Side-chain replacements in a minibinder against urease subunit gamma

The target is the gamma subunit of urease, the enzyme that hydrolyses urea. Its binding site is a largely nonpolar helical surface, bordered by charged residues, a loop and a strand.

Target sequence: MNLTPKEQERLTVFMAAELARRRKERGVALNHPESVAYISDWCFERGRDGWSVAEIRAEATQLLDPEDVMEGVPEMVDIIQVEPTFPDGTKLVTVHDPIRSTAGTESDSEPESAADGGDPADAEEADS

Starting binder, 81 residues: SNLMRKIAKQLIEKMKKIYIKLGGSEESFYKFLDLFGFSKFLDPDAEVSFDLLYELMLFYVMAKYSPNGYKKFIDYAVKNQ

The predicted pose of the binder on its target:
């Protein structure tokens, strides 16, 4: 039985990502192409699961921390774009800067940044 | 094997097309292939392995889904040797 070009591509992504997942499970830092495969495959699967584009985009940035990858990789992976097939059609998913620290994304549980910090440098980061 | 070379040649051609579309040169692309051992797929007498094909597949995935990073990676690798 012959695979279509699209099916062959999907298998290529799966194979690449599967080894990346196994390496991550062993605590091995992922290199640049492994990181892309890891995130891309995850996005394809969430589209098939019927997640929304917004959900996928938001959660894709939580998959890999900078500590999960080799030095320099977060800066090299600036954009990932995939077109998963959702139950209602094929849609573009674009993820910007997907490898970032997730330590500050514990929504709501942090005891607190003492409101009264007073360090001018910290007060100026409002723009970012 | 001949199957691995056929698969690899198809991936290499797609990767080259993406690199050129982003402003890369054929010369730089082939230097990249040499640096990572992928030129072996283009040499019928060279020994190739599944591990080498797997590495090529990783770069293809990067080229396809993160082409700007892929271009930057190749340019950096070729420039530094």
């Amino acid at each position: 039985m012959n695979l279509t070009p699209k099916e062959q591509e999907r298998l290529t992504v799966f194979m690449a990502a599967e080894l990346a997942r196994r390496r991550k499970e062993r605590g091995v830092a992922l290199n640049h192409p492994e990181s892309v495969a890891y995130i891309s495959d995850w996005c394809f699967e969430r589209g098939r699961d019927g997640w929304s584009v917004a959900e996928i985009r938001a959660e894709a940035t939580q998959l890999l921390d900078p500590e999960d990858v080799m030095e320099g990789v977060p800066e090299m992976v600036d954009i990932i774009q995939v077109e998963p097939t959702f139950p209602d059609g094929t849609k573009l998913v674009t993820v910007h800067d997907p490898i970032r620290s997730t330590a500050g994304t514990e929504s709501d549980s942090e005891p607190e940044s003492a409101a009264d910090g007073g360090d001018p440098a910290d007060a100026e980061e409002a723009d970012s | 094997s001949n199957l691995m070379r056929k698969i690899a040649k198809q991936l290499i051609e797609k990767m080259k097309k993406i690199y050129i579309k982003l402003g890369g040169s054929e010369e730089s692309f082939y230097k990249f292939l040499d640096l990572f051992g992928f030129s072996k797929f283009l040499d019928p007498d060279a020994e190739v392995s599944f591990d080498l094909l797997y590495e090529l597949m990783l770069f293809y995935v990067m080229a396809k889904y993160s082409p700007n990073g892929y271009k930057k990676f190749i340019d950096y690798a070729v420039k530094n040797q």

All structures and outcomes here come from computer prediction, with nothing measured in the lab. The binder meets the site mainly through its fourth helix. Each round modifies the incumbent, the best design so far.

1. Q: What does Y54L do to affinity for the target? A: It raises predicted affinity greatly, and this variant becomes the incumbent. On the binder's fourth helix, Y54 lies against target A16 and L19, whereas leucine rests only on L19. A compact aliphatic side chain may suit this nonpolar patch better than a bulky ring with a hydroxyl.

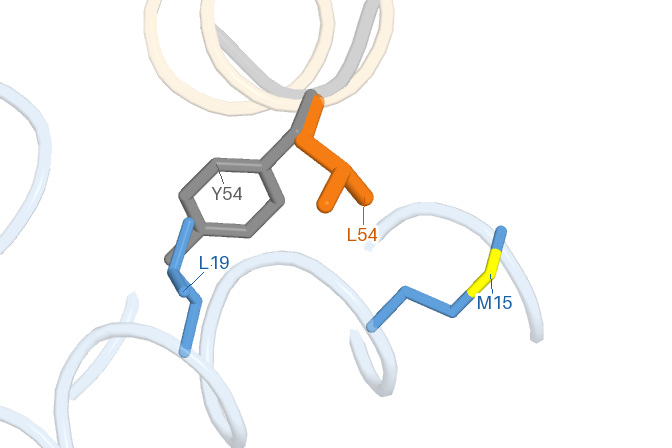
Y54L beside target M15 and L19, with the old binder laid onto the new pose, the old side chain gray, the new one orange and target residues blue. Here and below, any dashes link polar atoms that lie close in one sampled model; the text goes by what most predictions agree on, which may be fewer bonds.

2. Q: Is V61L an upgrade over the incumbent? A: No, it is a large predicted downgrade. Binder V61 sits between target V13 and A37. Leucine keeps V13 but trades A37 for T12, and contacts change elsewhere along the interface. The space seems too tight for an extra carbon, so valine stays.

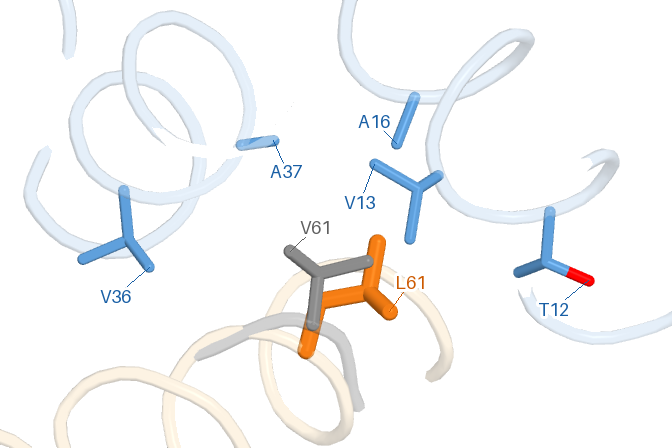
V61L with target T12, V13, A16, V36 and A37.

3. Q: Does binding rise after L54I/Y65E? A: No, predicted binding falls sharply. The binder can no longer be placed reliably. In the incumbent, L54 touches target L19, while Y65 lies against target V13, F44 and V82 and hydrogen-bonds to E9. Glutamate would bring a negative charge to nonpolar residues and another acid, a plausible cause, though isoleucine may contribute.

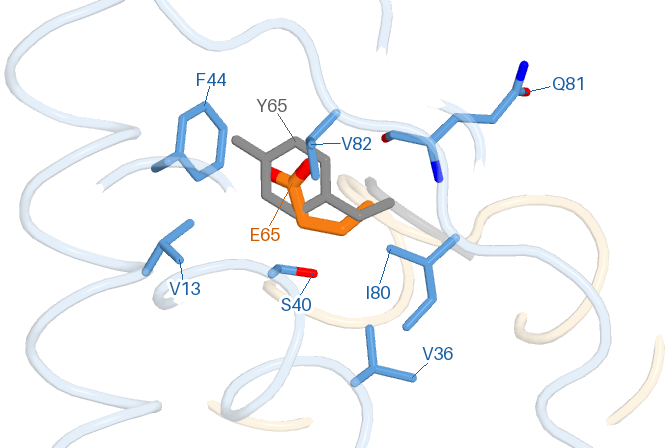
Y65E near target V13, S40, F44, Q81 and V82.

4. Q: How does Y65M/S66V affect affinity? A: It greatly reduces predicted affinity, leaving no trustworthy model of the complex. Methionine lacks the ring and hydroxyl that binder Y65 offers the target. In the following loop, valine lacks the hydroxyl with which S66 can hydrogen-bond to the backbone of target I79. Either loss could matter.

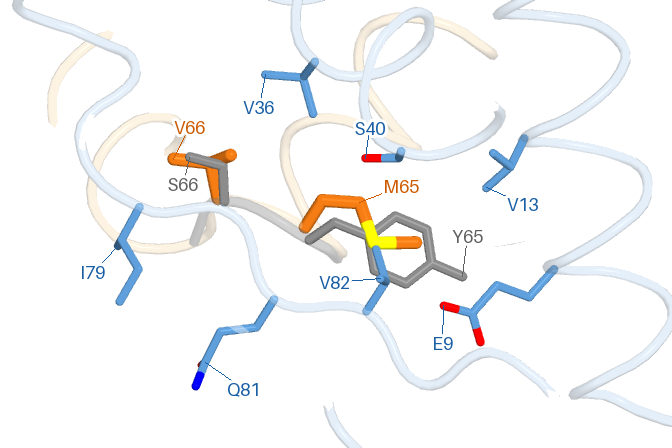
Y65M/S66V with target E9, V13, V36, I79 and Q81.

5. Q: Is E55D/L58R an upgrade for binding? A: No, it is a steep computed downgrade, and the binder's position becomes uncertain. The incumbent's E55 forms a salt bridge with target R23, and its L58 nestles against target A16, P33 and E34. Aspartate may be too short for the bridge, and arginine too long and charged for that recess.

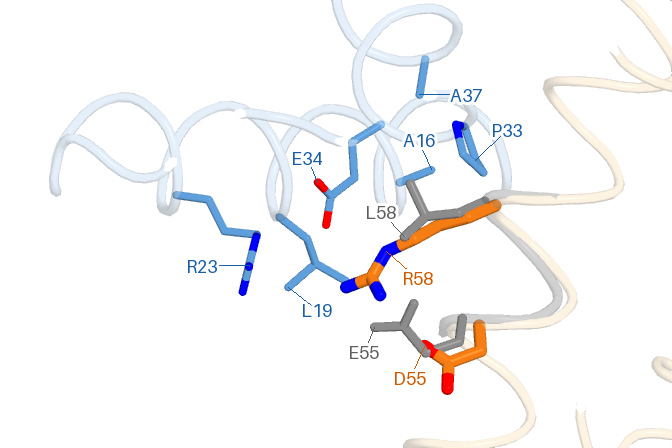
E55D/L58R with target A16, L19, R23, P33 and E34.

6. Q: Does L54P/E55D strengthen binding? A: No, modelled binding weakens greatly. Proline still meets target L19, but binder D55 only grazes target R23, and the salt bridge from binder K64 to target E9 also disappears. The shorter acid and proline's tendency to disrupt helices are both plausible causes.

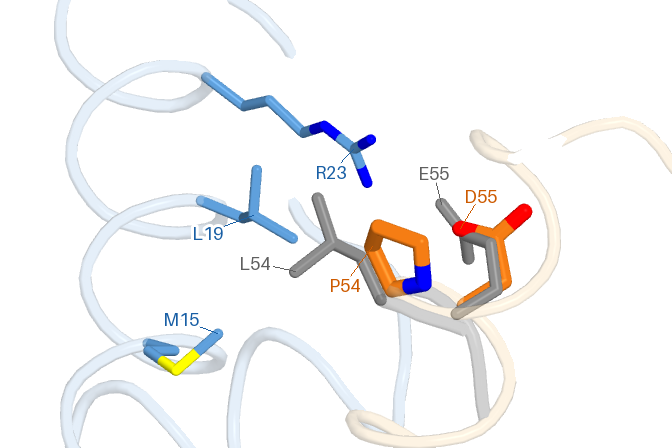
L54P/E55D beside target M15, L19 and R23.

7. Q: What does M57A/K72Y do to affinity? A: It lowers predicted affinity by a wide margin. Binder M57 covers target T12 and M15, while alanine scarcely reaches the surface. On the binder's fifth helix, tyrosine gives up the K72 salt bridge to target D78 and finds no lasting partner. Nonpolar coverage and a charge pair go together, so their costs cannot be separated.

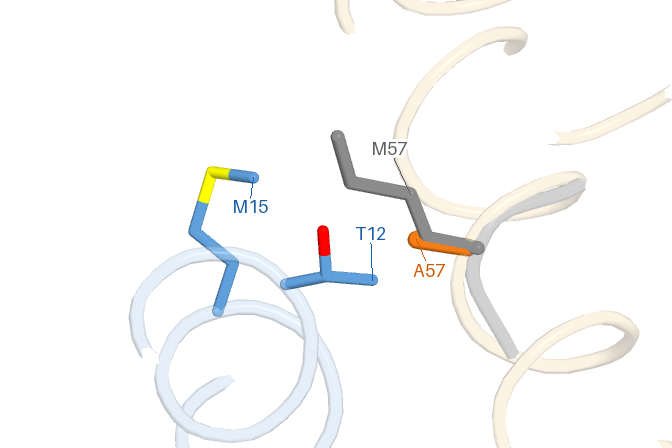
M57A with target T12 and M15.

8. Q: Does L58Q/K72W improve on the incumbent? A: No, it is a predicted downgrade. Glutamine keeps leucine's contacts with target A16, P33 and E34 and adds a hydrogen bond to the A16 backbone. Tryptophan exchanges the bridge to target D78 for contact with M76. The new bond may not repay the cost of burying a polar amide, though tryptophan could also be responsible.

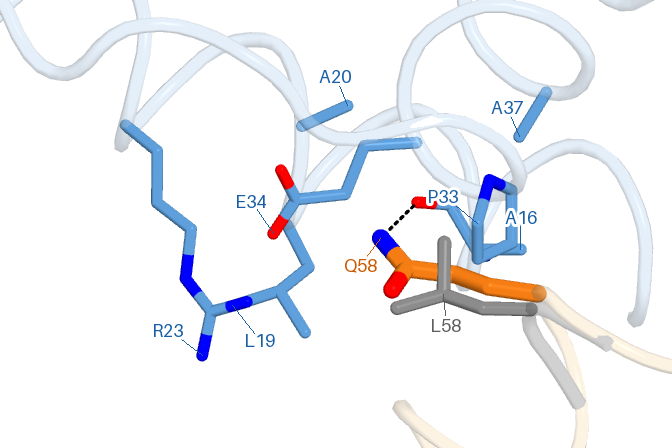
L58Q among target A16, L19, P33, E34 and A37.

9. Q: Does binding rise after F59V/V61L? A: No, it is predicted to drop steeply, and no dependable pose emerges. Valine removes the binder ring that leans on target P33, while leucine enlarges the side chain between target V13 and A37. V61L alone is very costly in round 2, so this says little about F59V.

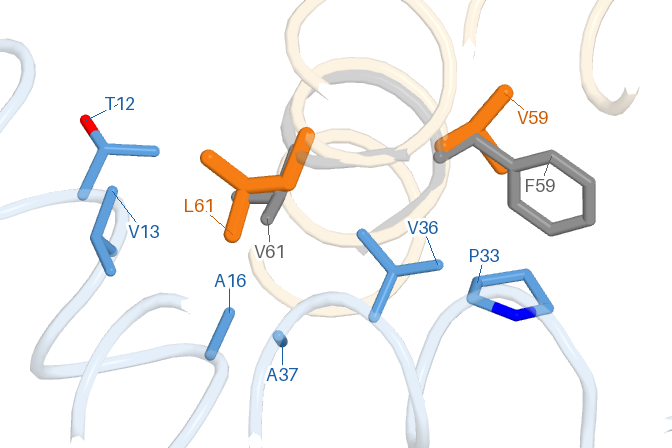
F59V/V61L with target T12, V13, P33 and A37.

10. Q: What happens to affinity with L58Y/P67I? A: Computed affinity falls greatly, and the binding geometry is unresolved. Tyrosine may overfill the space by target A16, P33 and E34. Binder P67 has no persistent target contact, but it begins the fifth helix, so replacing it could alter the local backbone.

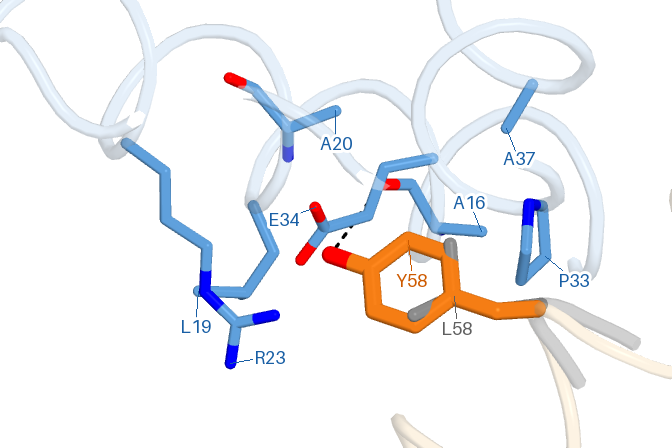
L58Y near target A16, A20, P33, E34 and A37.

11. Q: Is D51E/Y60H an upgrade over the incumbent? A: Yes, it is a predicted upgrade, and both replacements join Y54L. Histidine, like tyrosine, touches and hydrogen-bonds to target E9. Neither acid at binder position 51 holds a stable target contact here, and binder K72 loses its bridge to target D78. The contacts do not explain the gain.

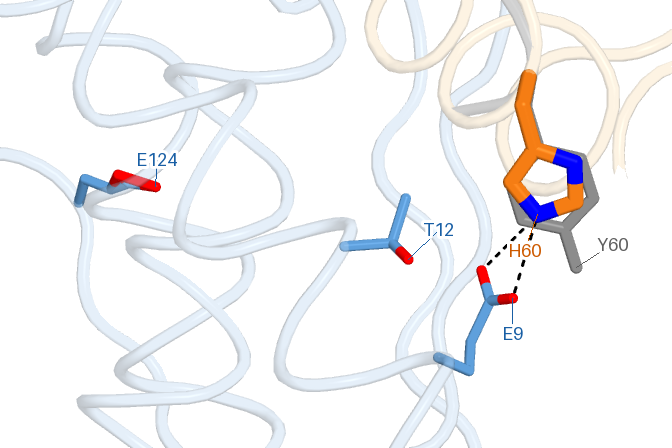
Y60H with target E9, T12 and E124.

12. Q: Does binding increase with Y65A/S66T? A: No, predicted binding falls. Alanine keeps the backbone-to-backbone hydrogen bond with target Q81 but loses tyrosine's contacts with E9, V13, F44 and V82. Threonine only brushes target I79, without serine's hydrogen bond. The binder shifts, and the contacts it picks up elsewhere apparently fail to compensate.

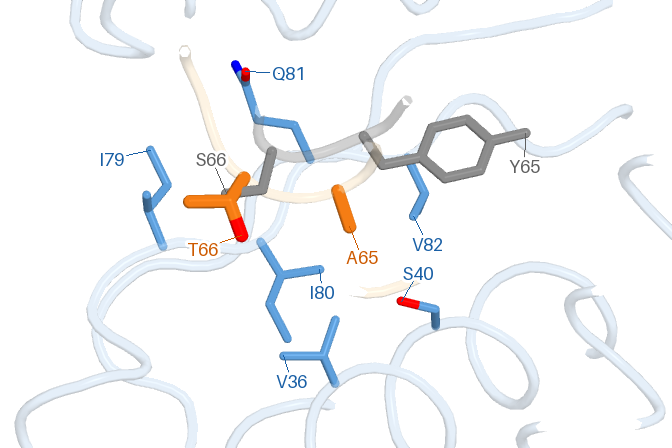
Y65A/S66T near target V36, I79, Q81 and V82, with the old binder laid onto the new pose.

13. Q: What does K72N do to affinity? A: It leaves predicted affinity about the same, and the incumbent stays. By now binder K72 only skims target M76, and asparagine makes no sustained contact, so there seems to be little to lose.

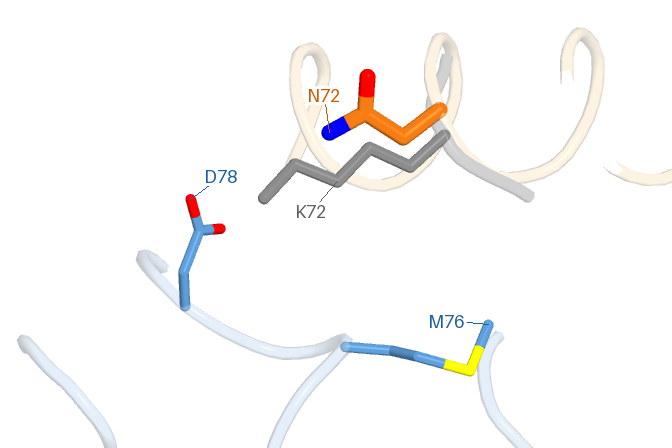
K72N beside target M76 and D78.

14. Q: Is L58A/G69A an upgrade for binding? A: Yes, it is a computed upgrade, and both replacements carry forward. Binder A58 keeps target P33 but lets go of A16, L19 and E34. On the fifth helix, A69 settles against target M76 and V77, where glycine makes only glancing contact, and binder V61 and M62 now reach target V36. Less bulk at 58 may let the helix seat better while the new methyl fills a gap, but neither replacement is tested alone.

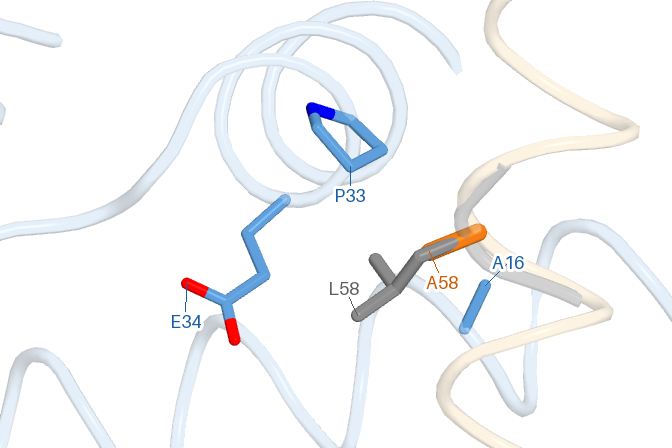
L58A near target A16, P33 and E34, with the old binder laid onto the new pose.

15. Q: Does binding rise after K17E/H60Y? A: No, predicted binding stays roughly flat, and neither replacement is kept. Position 17, on the binder's first helix, engages the target with neither side chain. Y60 hydrogen-bonds to target E9 as histidine does. The rings seem interchangeable, which hints that D51E matters in round 11.

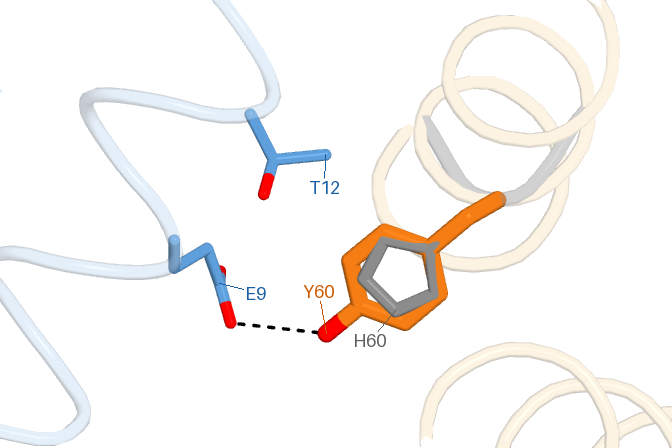
H60Y with target E9 and T12.

16. Q: How does Q10H/M62F affect affinity? A: Modelled affinity is essentially unchanged, so the incumbent stands. Phenylalanine covers target H32, P33 and V36 just as methionine does, although some contacts elsewhere lapse. Histidine loses only the faint touch of binder Q10 on target Q8. Position 62 appears to accept either large nonpolar side chain.

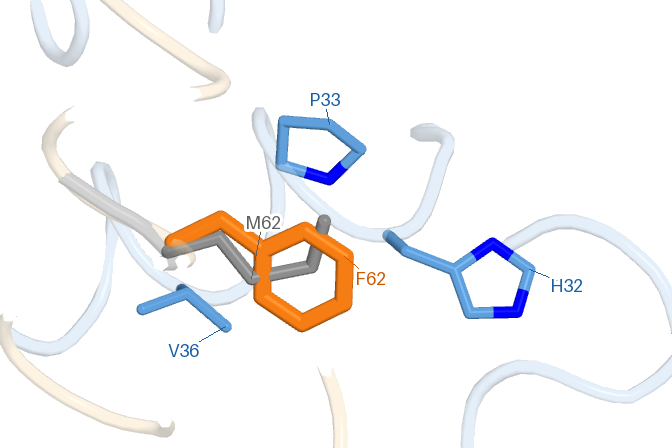
M62F against target H32, P33 and V36.

17. Q: Is E51D/A69G an upgrade over the incumbent? A: No, it is a predicted downgrade. In the current incumbent, E51 forms a salt bridge with target R23, which the shorter aspartate does not make. Glycine gives up the snug contact with target M76 and V77. At least one of E51 and A69 therefore seems useful.

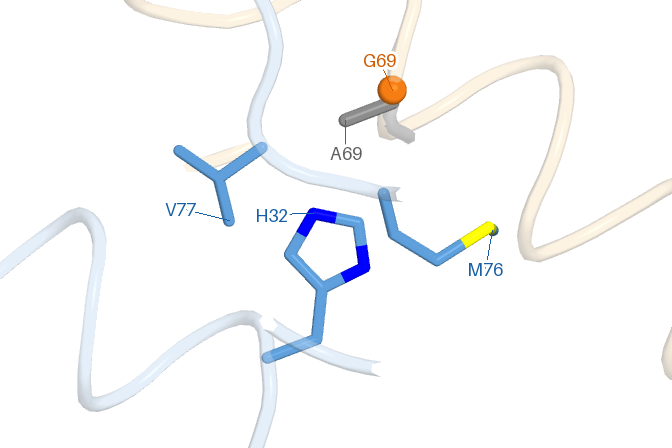
A69G with target H32, M76 and V77.

18. Q: Does K21I/A63G strengthen binding? A: No, computed binding holds about level, and the incumbent remains. Neither binder position keeps in contact with the target, before or after. Binder V61 slips off target V36 and binder A69 off target V77, apparently at little cost.

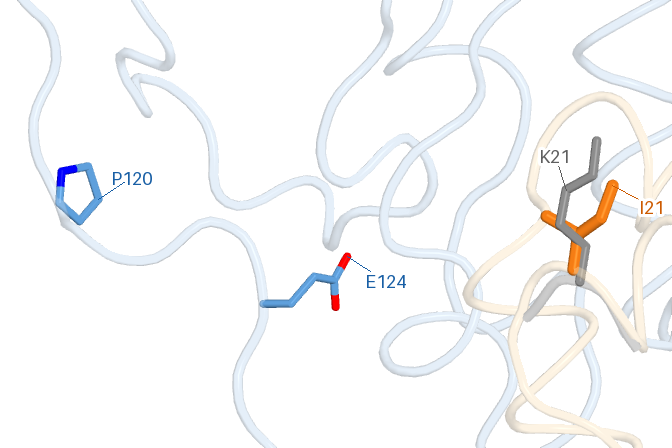
K21I with target P120 and E124.

The best design is the variant from round 14, carrying D51E/Y54L/L58A/Y60H/G69A. It is predicted to bind far better than the start.

Final sequence: SNLMRKIAKQLIEKMKKIYIKLGGSEESFYKFLDLFGFSKFLDPDAEVSFELLLELMAFHVMAKYSPNAYKKFIDYAVKNQ

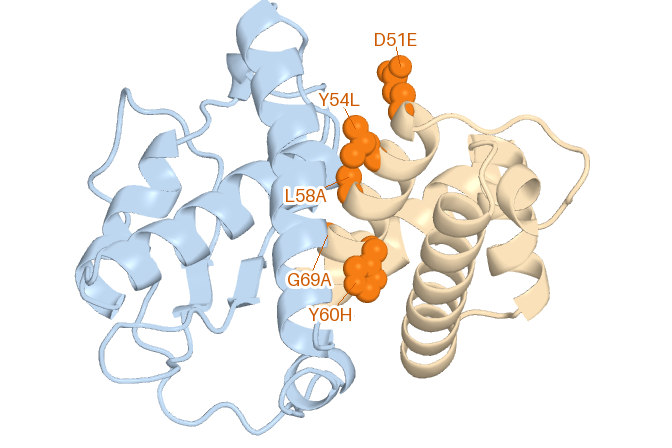
The whole final complex, with the target pale blue, the binder pale orange and side chains that differ from the start as orange spheres.

The predictions favor a fourth helix with a closely fitted nonpolar face: leucine at 54 against target M15 and L19, methionine at 57 over T12 and M15, alanine at 58 beside P33, and valine at 61 between V13 and A37. Binder position 62 takes methionine or phenylalanine. Further along, they favor binder Y65, with its ring on target V13, F44 and V82, binder S66 bonded to the target I79 backbone, and binder A69 against target M76 and V77.

At the rim, they favor glutamates at binder 51 and 55, long enough to reach target R23, and histidine or tyrosine at 60 to hydrogen-bond with target E9. The clearest things to avoid are leucine at 61 and tyrosine at 54. Paired replacements also argue, less directly, against bulky or polar residues at 58, proline at 54, shortening 55 or 57, and giving up Y65 and S66.